Mutations in an antibody Fv against a bacterial ArsR family regulator

The target was a bacterial transcriptional regulator of the ArsR family: MDAQHDNDFYREGAAKAAQWLRALANEHRLLVLCLLLEADEMSVGELQARIALSQSALSQHLARMREEGLIAFRREAQTLYYRIEHPEVARLMATLKTLFCPDKPPEETA

The starting Fv, with heavy chain (HC) and light chain (LC) each numbered sequentially: VH: QVQLQQSGPELEKPGASVKISCKASGYTFTGHFMNWVKQSHGKSLEWIGLIFPKSGRTSYNQKFRGKATLTVDKSSSTAYMDLLSLTSEDSAVYFCARMRLYPFALDYWGSGTPVTVSS VL: DIELTQSPAIMSASPGEKVTMTCSASSSVNFLHWYQQKSGTSPKRWIYDASKLSSGVPGRFSGSGSGNSYSLTISSVEAEDDATYYCQQSDYYDSTFGSGTKVEIK

Predicted structure:
């Protein structure tokens, strides 16, 4: 592969990485991801009980993260349950926790 | 409740192939890794690899590259492992085991599928 | 690839004894887990993330360690603890088991 081909490959990867990093660069969104990492999935009500945000502000962050492909939800009746969609996001969050928050999460939920 | 139901025992000849199934229930199949683990008689556990059912992405222990192939059928919540070119060294019990995205432990295990390769 | 060395391979203990087994990694790992397997059964997750007990695990079990050195301790063994204990490191796309420590209760 010539150097021009390699540069195009790295430029595309850098653009995608920057997109994800911009979506992660917010304390509230990082906290949502930490909670979802620990609990597997959570409703908006469950998240709001743990995060000091209005429901509308939380919903805007959830919408932003969903649009970027970081989280997904399933519907059960009238309730949406959010989870981390991408294993690489979970890996990245685990790395961030190791670097900045060495305390471990609570025990598993069934 | 989480359950992983594996297919029954297999008896095969050297050179044959076998496909083992693991049907999952009681959780969101596409949101968790499925792992496969080998245990030879009287021996320790060996990690074979994993698959993420939503994407089909796999990762293998280098020892099992070319020996094992992991697939899923999302519509039936079933994971599969194909073992190719069987030899007597492939005689073992094979487990499927679920892994949550965090903290990456194998929290639920199937009952195991014995595979015997006659010489 | 990371190698996990468990020691001892086999140990005997009488009820009420304290036992400790170790799991040493060839390089530092972030996530280390322990599984209990009784003869003829599937492994069960026992201790996860170095020190957290799975549901139903008796309080006499504890796990400790970080980096490349981990241990599992049973403060006062009971007959039901007769089993093989395996450590495992996991890093999403790669995983390794130790060779196991067989605990025999006399």

All structures and effects on binding were computed, not measured.

Trial 1. The HC p.Tyr102Pro/LC p.Asn30Arg/LC p.Asp91Thr variant showed greatly reduced predicted binding. HC Tyr102, in CDR-H3, had packed against target helix residues Leu37, Glu38, Ala94 and Lys97, while LC Asp91 grazed target Arg91 and LC Asn30 had no lasting contact. The variant could not be placed reliably. Losing the broad aromatic ring was a plausible cause, though the mutations were not separated.

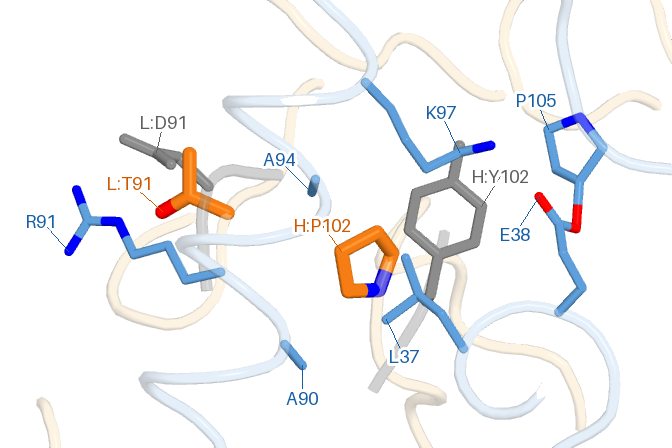
HC p.Tyr102Pro/LC p.Asp91Thr overlaid on the earlier pose near target Leu37, Glu38, Arg91 and Ala94, with old side chains gray, new ones orange and target residues blue. Here and below, any dashes link polar atoms that lie close in one sampled model; the text follows the consensus of the predictions, so the two can differ.

Trial 2. With HC p.Lys54Gly, the target was predicted to be held more tightly. This CDR-H2 lysine had packed against target Glu85 and formed a salt bridge with it, whereas glycine made no steady contact. The contacts did not explain the gain, although exposed salt bridges often barely repay the cost of immobilizing a lysine. The mutation entered the working design.

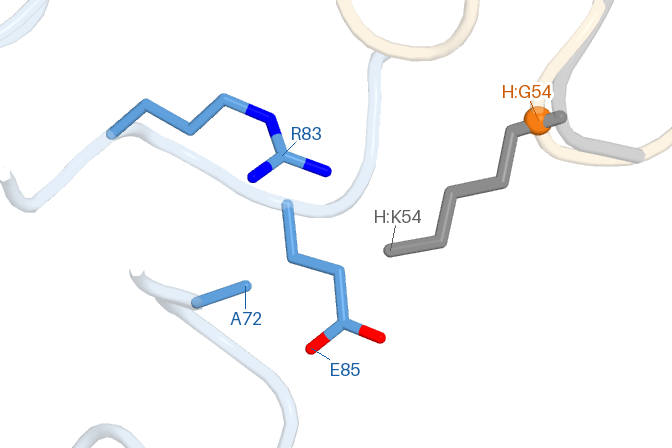
HC p.Lys54Gly near target Arg83 and Glu85.

Trial 3. LC p.Tyr92Phe was predicted to bind on par with the working design. In CDR-L3, tyrosine had rested against target Arg91, and phenylalanine touched Pro87 and Glu88 as well. The hydroxyl seemed dispensable, but the wider contact brought no advantage, so tyrosine stayed.

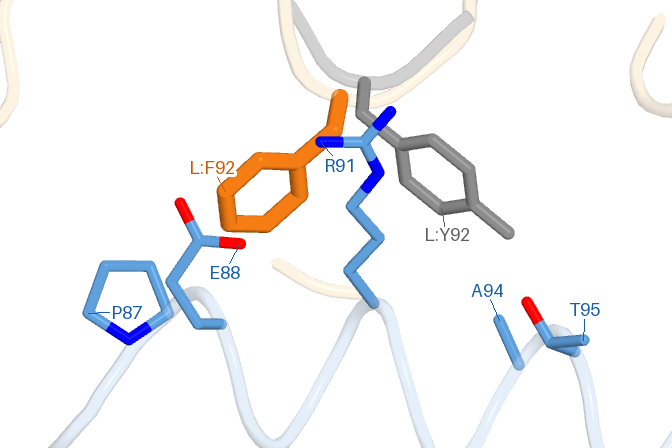
LC p.Tyr92Phe beside target Pro87, Glu88 and Arg91.

Trial 4. Swapped into the working design, HC p.Arg57Phe/HC p.Tyr102Ile/LC p.Asp49Trp severely impaired modelled binding. It removed the HC Arg57 salt bridge to target Glu88 and the HC Tyr102 ring, and no credible pose remained. Any relief from removing LC Asp49, which lay near the like-charged target Asp103, was evidently too little to compensate.

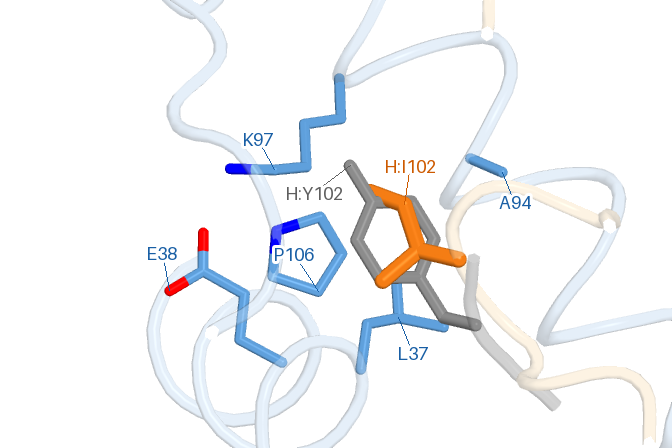
HC p.Tyr102Ile beside target Leu37, Glu38, Ala94 and Lys97.

Trial 5. For LC p.Ser54Ala, the prediction was essentially unaltered binding. Neither serine nor alanine at this CDR-L2 position engaged the target. A salt bridge appeared elsewhere, between HC Arg98 and target Asp40, without evident benefit, and the mutation was dropped.

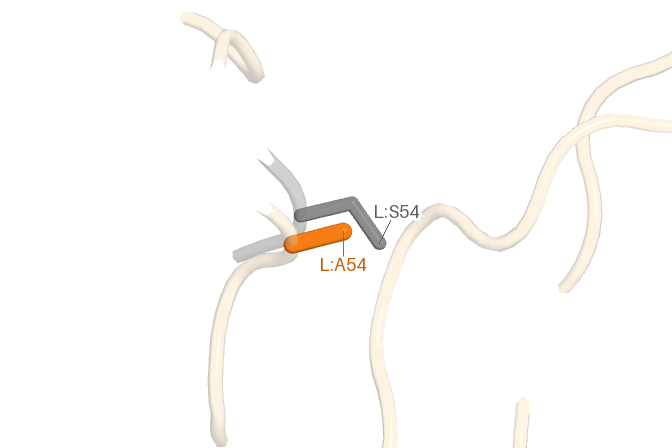
LC p.Ser54Ala, with no target residue near enough to show.

Trial 6. The HC p.Arg57Phe variant showed reduced predicted binding. Phenylalanine could not replace the salt bridge from CDR-H2 to target Glu88 and found no stable contact, although LC Tyr93 gained packing against target Arg91. Unlike the bridge to Glu85, this charge pair appeared worth keeping. The loss was milder than in trial 4, implicating the other mutations there too.

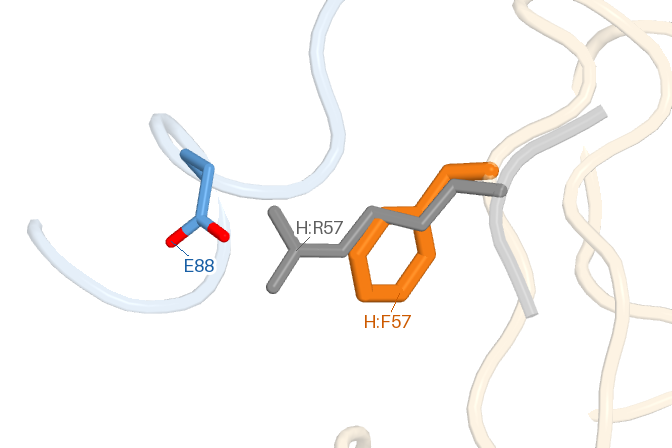
HC p.Arg57Phe near target Glu88.

Trial 7. With HC p.Arg100Gly, the target was expected to be held far more weakly. The CDR-H3 arginine had hydrogen-bonded to the backbone of target Glu38 and packed against Asp40, where a helix gives way to a loop. No dependable pose was found with glycine. Exposed carbonyls and nearby acids suit arginine, and glycine probably both removed that anchor and loosened CDR-H3.

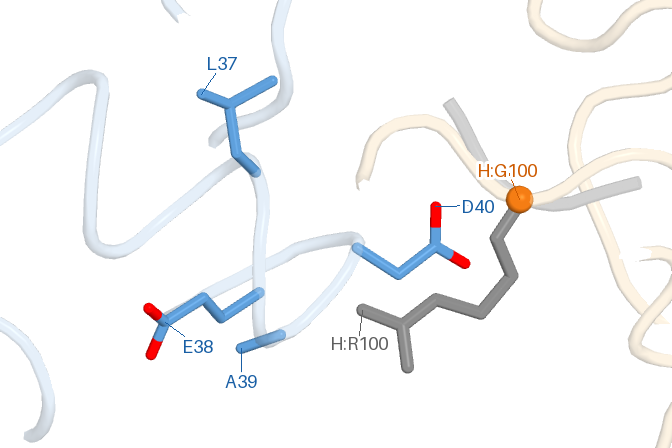
HC p.Arg100Gly beside target Leu37, Glu38, Ala39 and Asp40.

Trial 8. HC p.Phe33Ala made a much poorer binder in the prediction. The CDR-H1 phenylalanine had packed on target Pro87, and without it the pose became uncertain. Aromatic faces pair well with proline rings, and a methyl group was presumably too small to cover this one.

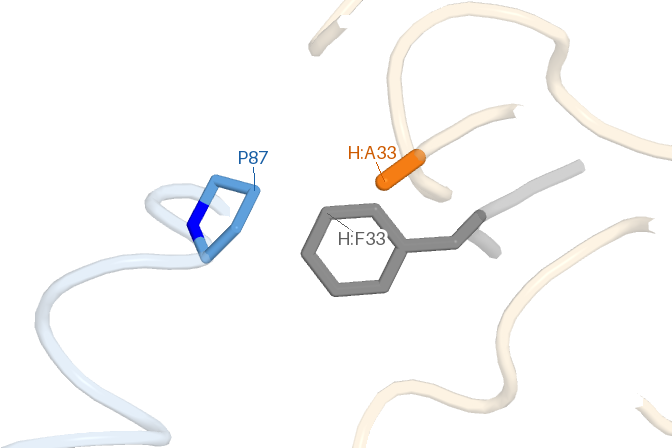
HC p.Phe33Ala beside target Pro87.

Trial 9. Introducing HC p.Phe104Leu/LC p.Phe31Trp/LC p.Tyr92Trp boosted modelled binding. HC Phe104 in CDR-H3 had packed on target Ala94, and LC Phe31 in CDR-L1 had just brushed it, but neither replacement kept a steady contact. LC Trp92 covered target Ala90 as well as Arg91. This trial alone could not assign the credit, and all three mutations joined the working design.

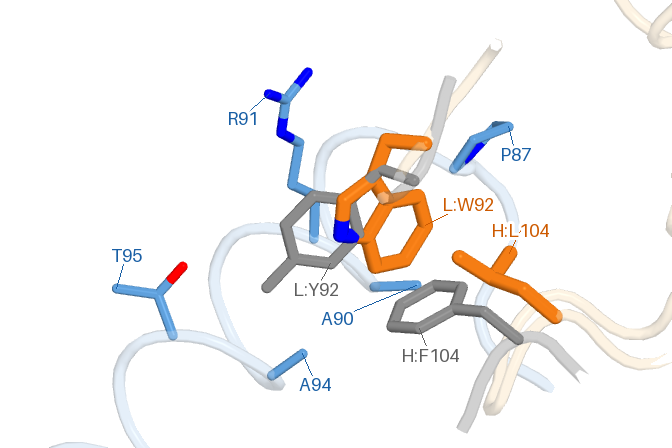
LC p.Tyr92Trp/HC p.Phe104Leu near target Ala90, Arg91 and Ala94.

Trial 10. The computed result for HC p.Tyr102Arg was impaired binding. Tyrosine had packed on target Leu37 and Ala94. Arginine kept Leu37, reached Pro106 and formed a salt bridge with Glu38, while HC Leu101 gained contact with target Ile84. However, arginine lost Ala94 and approached the positive Lys97. This patch seemed to prefer a neutral ring, so tyrosine remained.

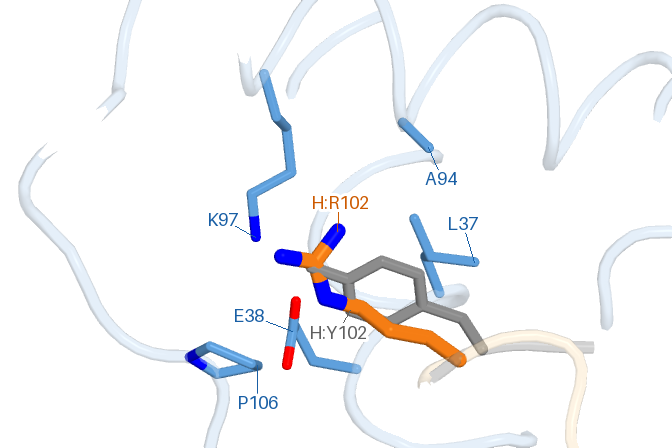
HC p.Tyr102Arg among target Leu37, Glu38, Ala94, Lys97 and Pro106.

Trial 11. The HC p.Phe52Pro variant showed sharply reduced predicted binding. The CDR-H2 phenylalanine had packed on target Pro87, whereas proline made no steady contact and the pose shifted. HC Arg57 lost its bridge to target Glu88, HC Arg100 its packing on Asp40, and LC Trp92 its packing on Ala90. New contacts, from HC Leu101 to target Ile84 and LC Trp92 to Pro87, did not compensate. The ring, or the loop shape it allowed, probably helped align the whole interface.

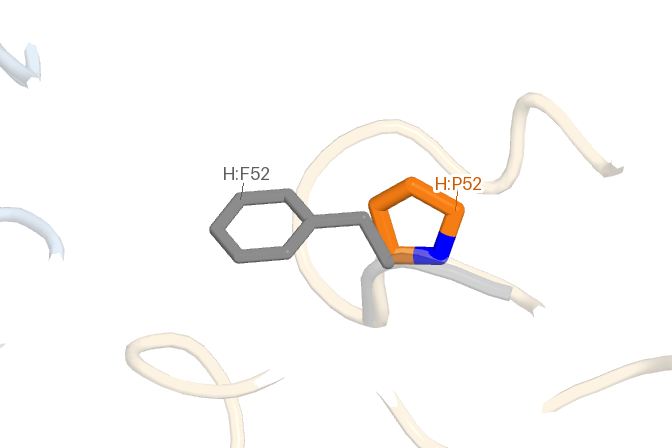
HC p.Phe52Pro, with the old binder overlaid on the new pose and no target residue within range.

Trial 12. With HC p.Thr28Gln, the predicted hold on the target was far weaker. This CDR-H1 threonine had packed against Arg83 on a target strand, and the variant had no trustworthy pose. The longer glutamine may have fitted poorly, but one lost contact hardly explained so large an effect.

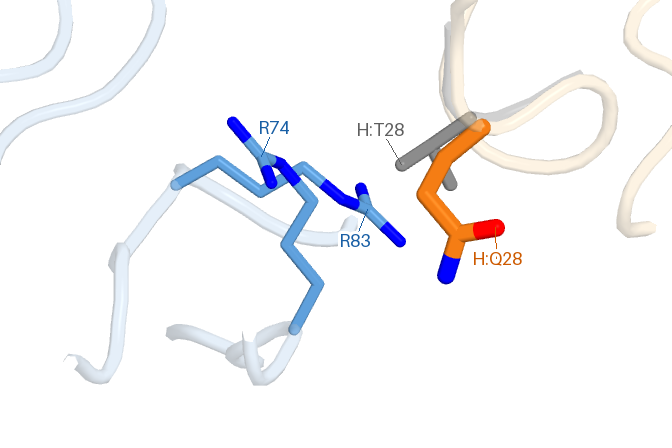
HC p.Thr28Gln overlaid on the earlier pose near target Arg74 and Arg83.

Trial 13. LC p.Trp92Tyr, a reversion, gave a better predicted binder than the working design. Tyrosine packed on target Ala90 and Arg91 just as tryptophan had, and LC Trp31 now reached target Ala94. The smaller ring may have let the LC settle closer to the helix, suggesting that the gain in trial 9 had come despite LC Trp92. The reversion was carried forward.

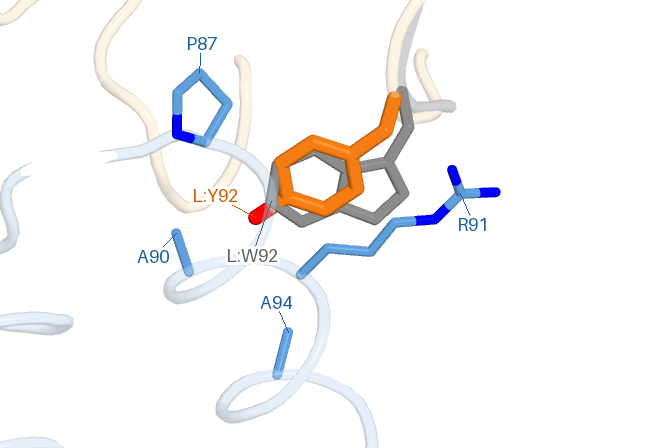
LC p.Trp92Tyr beside target Pro87, Ala90, Arg91 and Ala94.

Trial 14. Swapped into the working design, LC p.Trp31Phe left modelled binding about the same. Tryptophan's contact with target Ala94 disappeared, so it apparently contributed little, though tryptophan was retained. With both LC positions restored, this variant differed from the trial 2 design only by HC Leu104. That pointed to the leucine as the main benefit of trial 9, for reasons the contacts did not reveal.

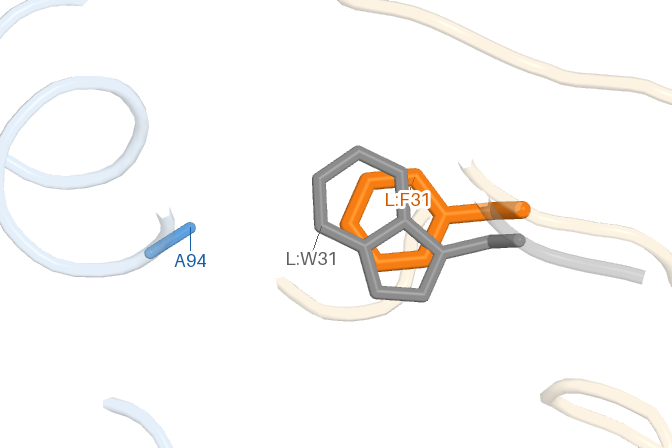
LC p.Trp31Phe near target Ala94.

Trial 15. For HC p.Gly31Leu/LC p.Trp31Phe/LC p.Tyr93Trp, the prediction was heavily impaired binding. HC Gly31 had only skimmed target Arg83, while leucine packed on both Arg83 and Glu85. LC Trp93 preserved tyrosine's hydrogen bond to target Glu88 and added packing on Pro87, and LC Phe31 merely grazed Ala94. Meanwhile, HC His32 lost its hydrogen bond to target Asp40. Since LC p.Trp31Phe alone had been neutral, added bulk at one or both other positions was the likelier cause.

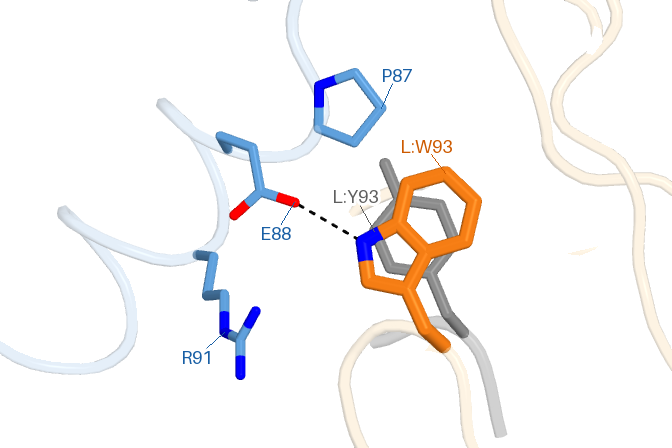
LC p.Tyr93Trp beside target Pro87, Glu88 and Arg91.

Trial 16. The HC p.Phe33Tyr/HC p.Phe52Leu/HC p.Arg100Val variant showed far lower predicted binding. Both phenylalanines had packed on target Pro87, and the arginine had hydrogen-bonded to the backbones of Leu37 and Glu38 while lying against Asp40. The variant had no reliable pose. Valine's side chain cannot donate those bonds, which fitted trial 7, but the altered packing around Pro87 could also have contributed.

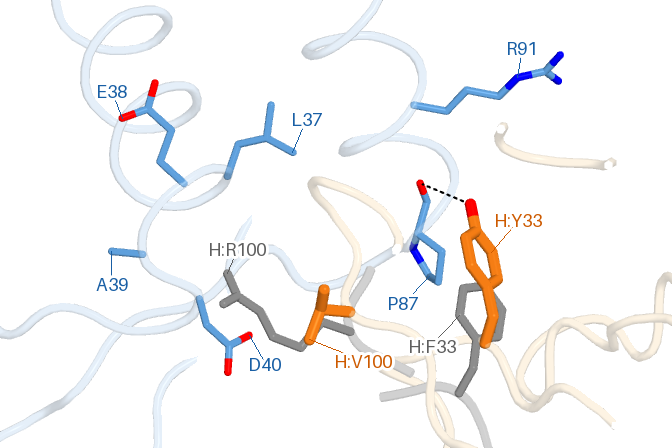
HC p.Arg100Val/HC p.Phe33Tyr near target Leu37, Glu38, Asp40 and Pro87.

The best design overall came from trial 13 and carried HC p.Lys54Gly/HC p.Phe104Leu/LC p.Phe31Trp. Its interface was confidently modelled, and its predicted binding was far better than that of the starting Fv.

Its sequence was: VH: QVQLQQSGPELEKPGASVKISCKASGYTFTGHFMNWVKQSHGKSLEWIGLIFPGSGRTSYNQKFRGKATLTVDKSSSTAYMDLLSLTSEDSAVYFCARMRLYPLALDYWGSGTPVTVSS VL: DIELTQSPAIMSASPGEKVTMTCSASSSVNWLHWYQQKSGTSPKRWIYDASKLSSGVPGRFSGSGSGNSYSLTISSVEAEDDATYYCQQSDYYDSTFGSGTKVEIK

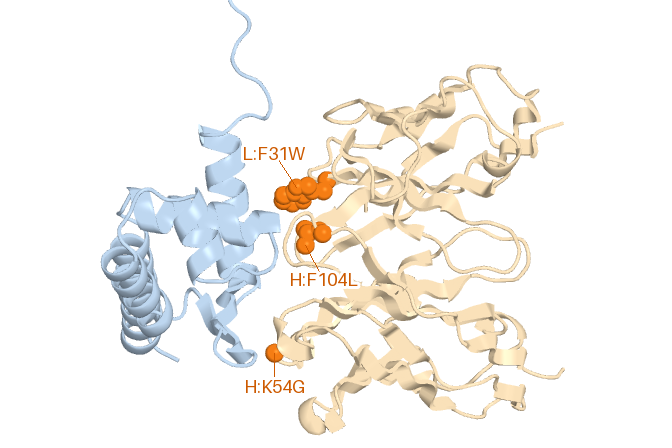
The final complex, with the target pale blue, the binder pale orange and side chains differing from the start as orange spheres.

Against this target, the predictions favored aromatic rings at HC 33 and 52 around target Pro87, with HC Leu101 packing alongside, and tyrosine at HC 102 over target Leu37 and Ala94. They favored arginine at HC 100 for the backbone of target Leu37 and Glu38, and at HC 57 for target Glu88. HC His32 and LC Tyr93 supplied further hydrogen bonds, to target Asp40 and Glu88 respectively.

Elsewhere, the predictions favored moderate size: tyrosine or phenylalanine rather than tryptophan at LC 92 against target Arg91, threonine at HC 28, glycine at HC 54 and, by inference, leucine at HC 104. LC 31 accepted either phenylalanine or tryptophan. The changes to avoid were stripping the rings around target Pro87, removing either anchoring arginine, placing positive charge near target Lys97, and enlarging HC 31 and LC 93 together. Extra contacts or salt bridges were not, by themselves, a sign of better predicted binding.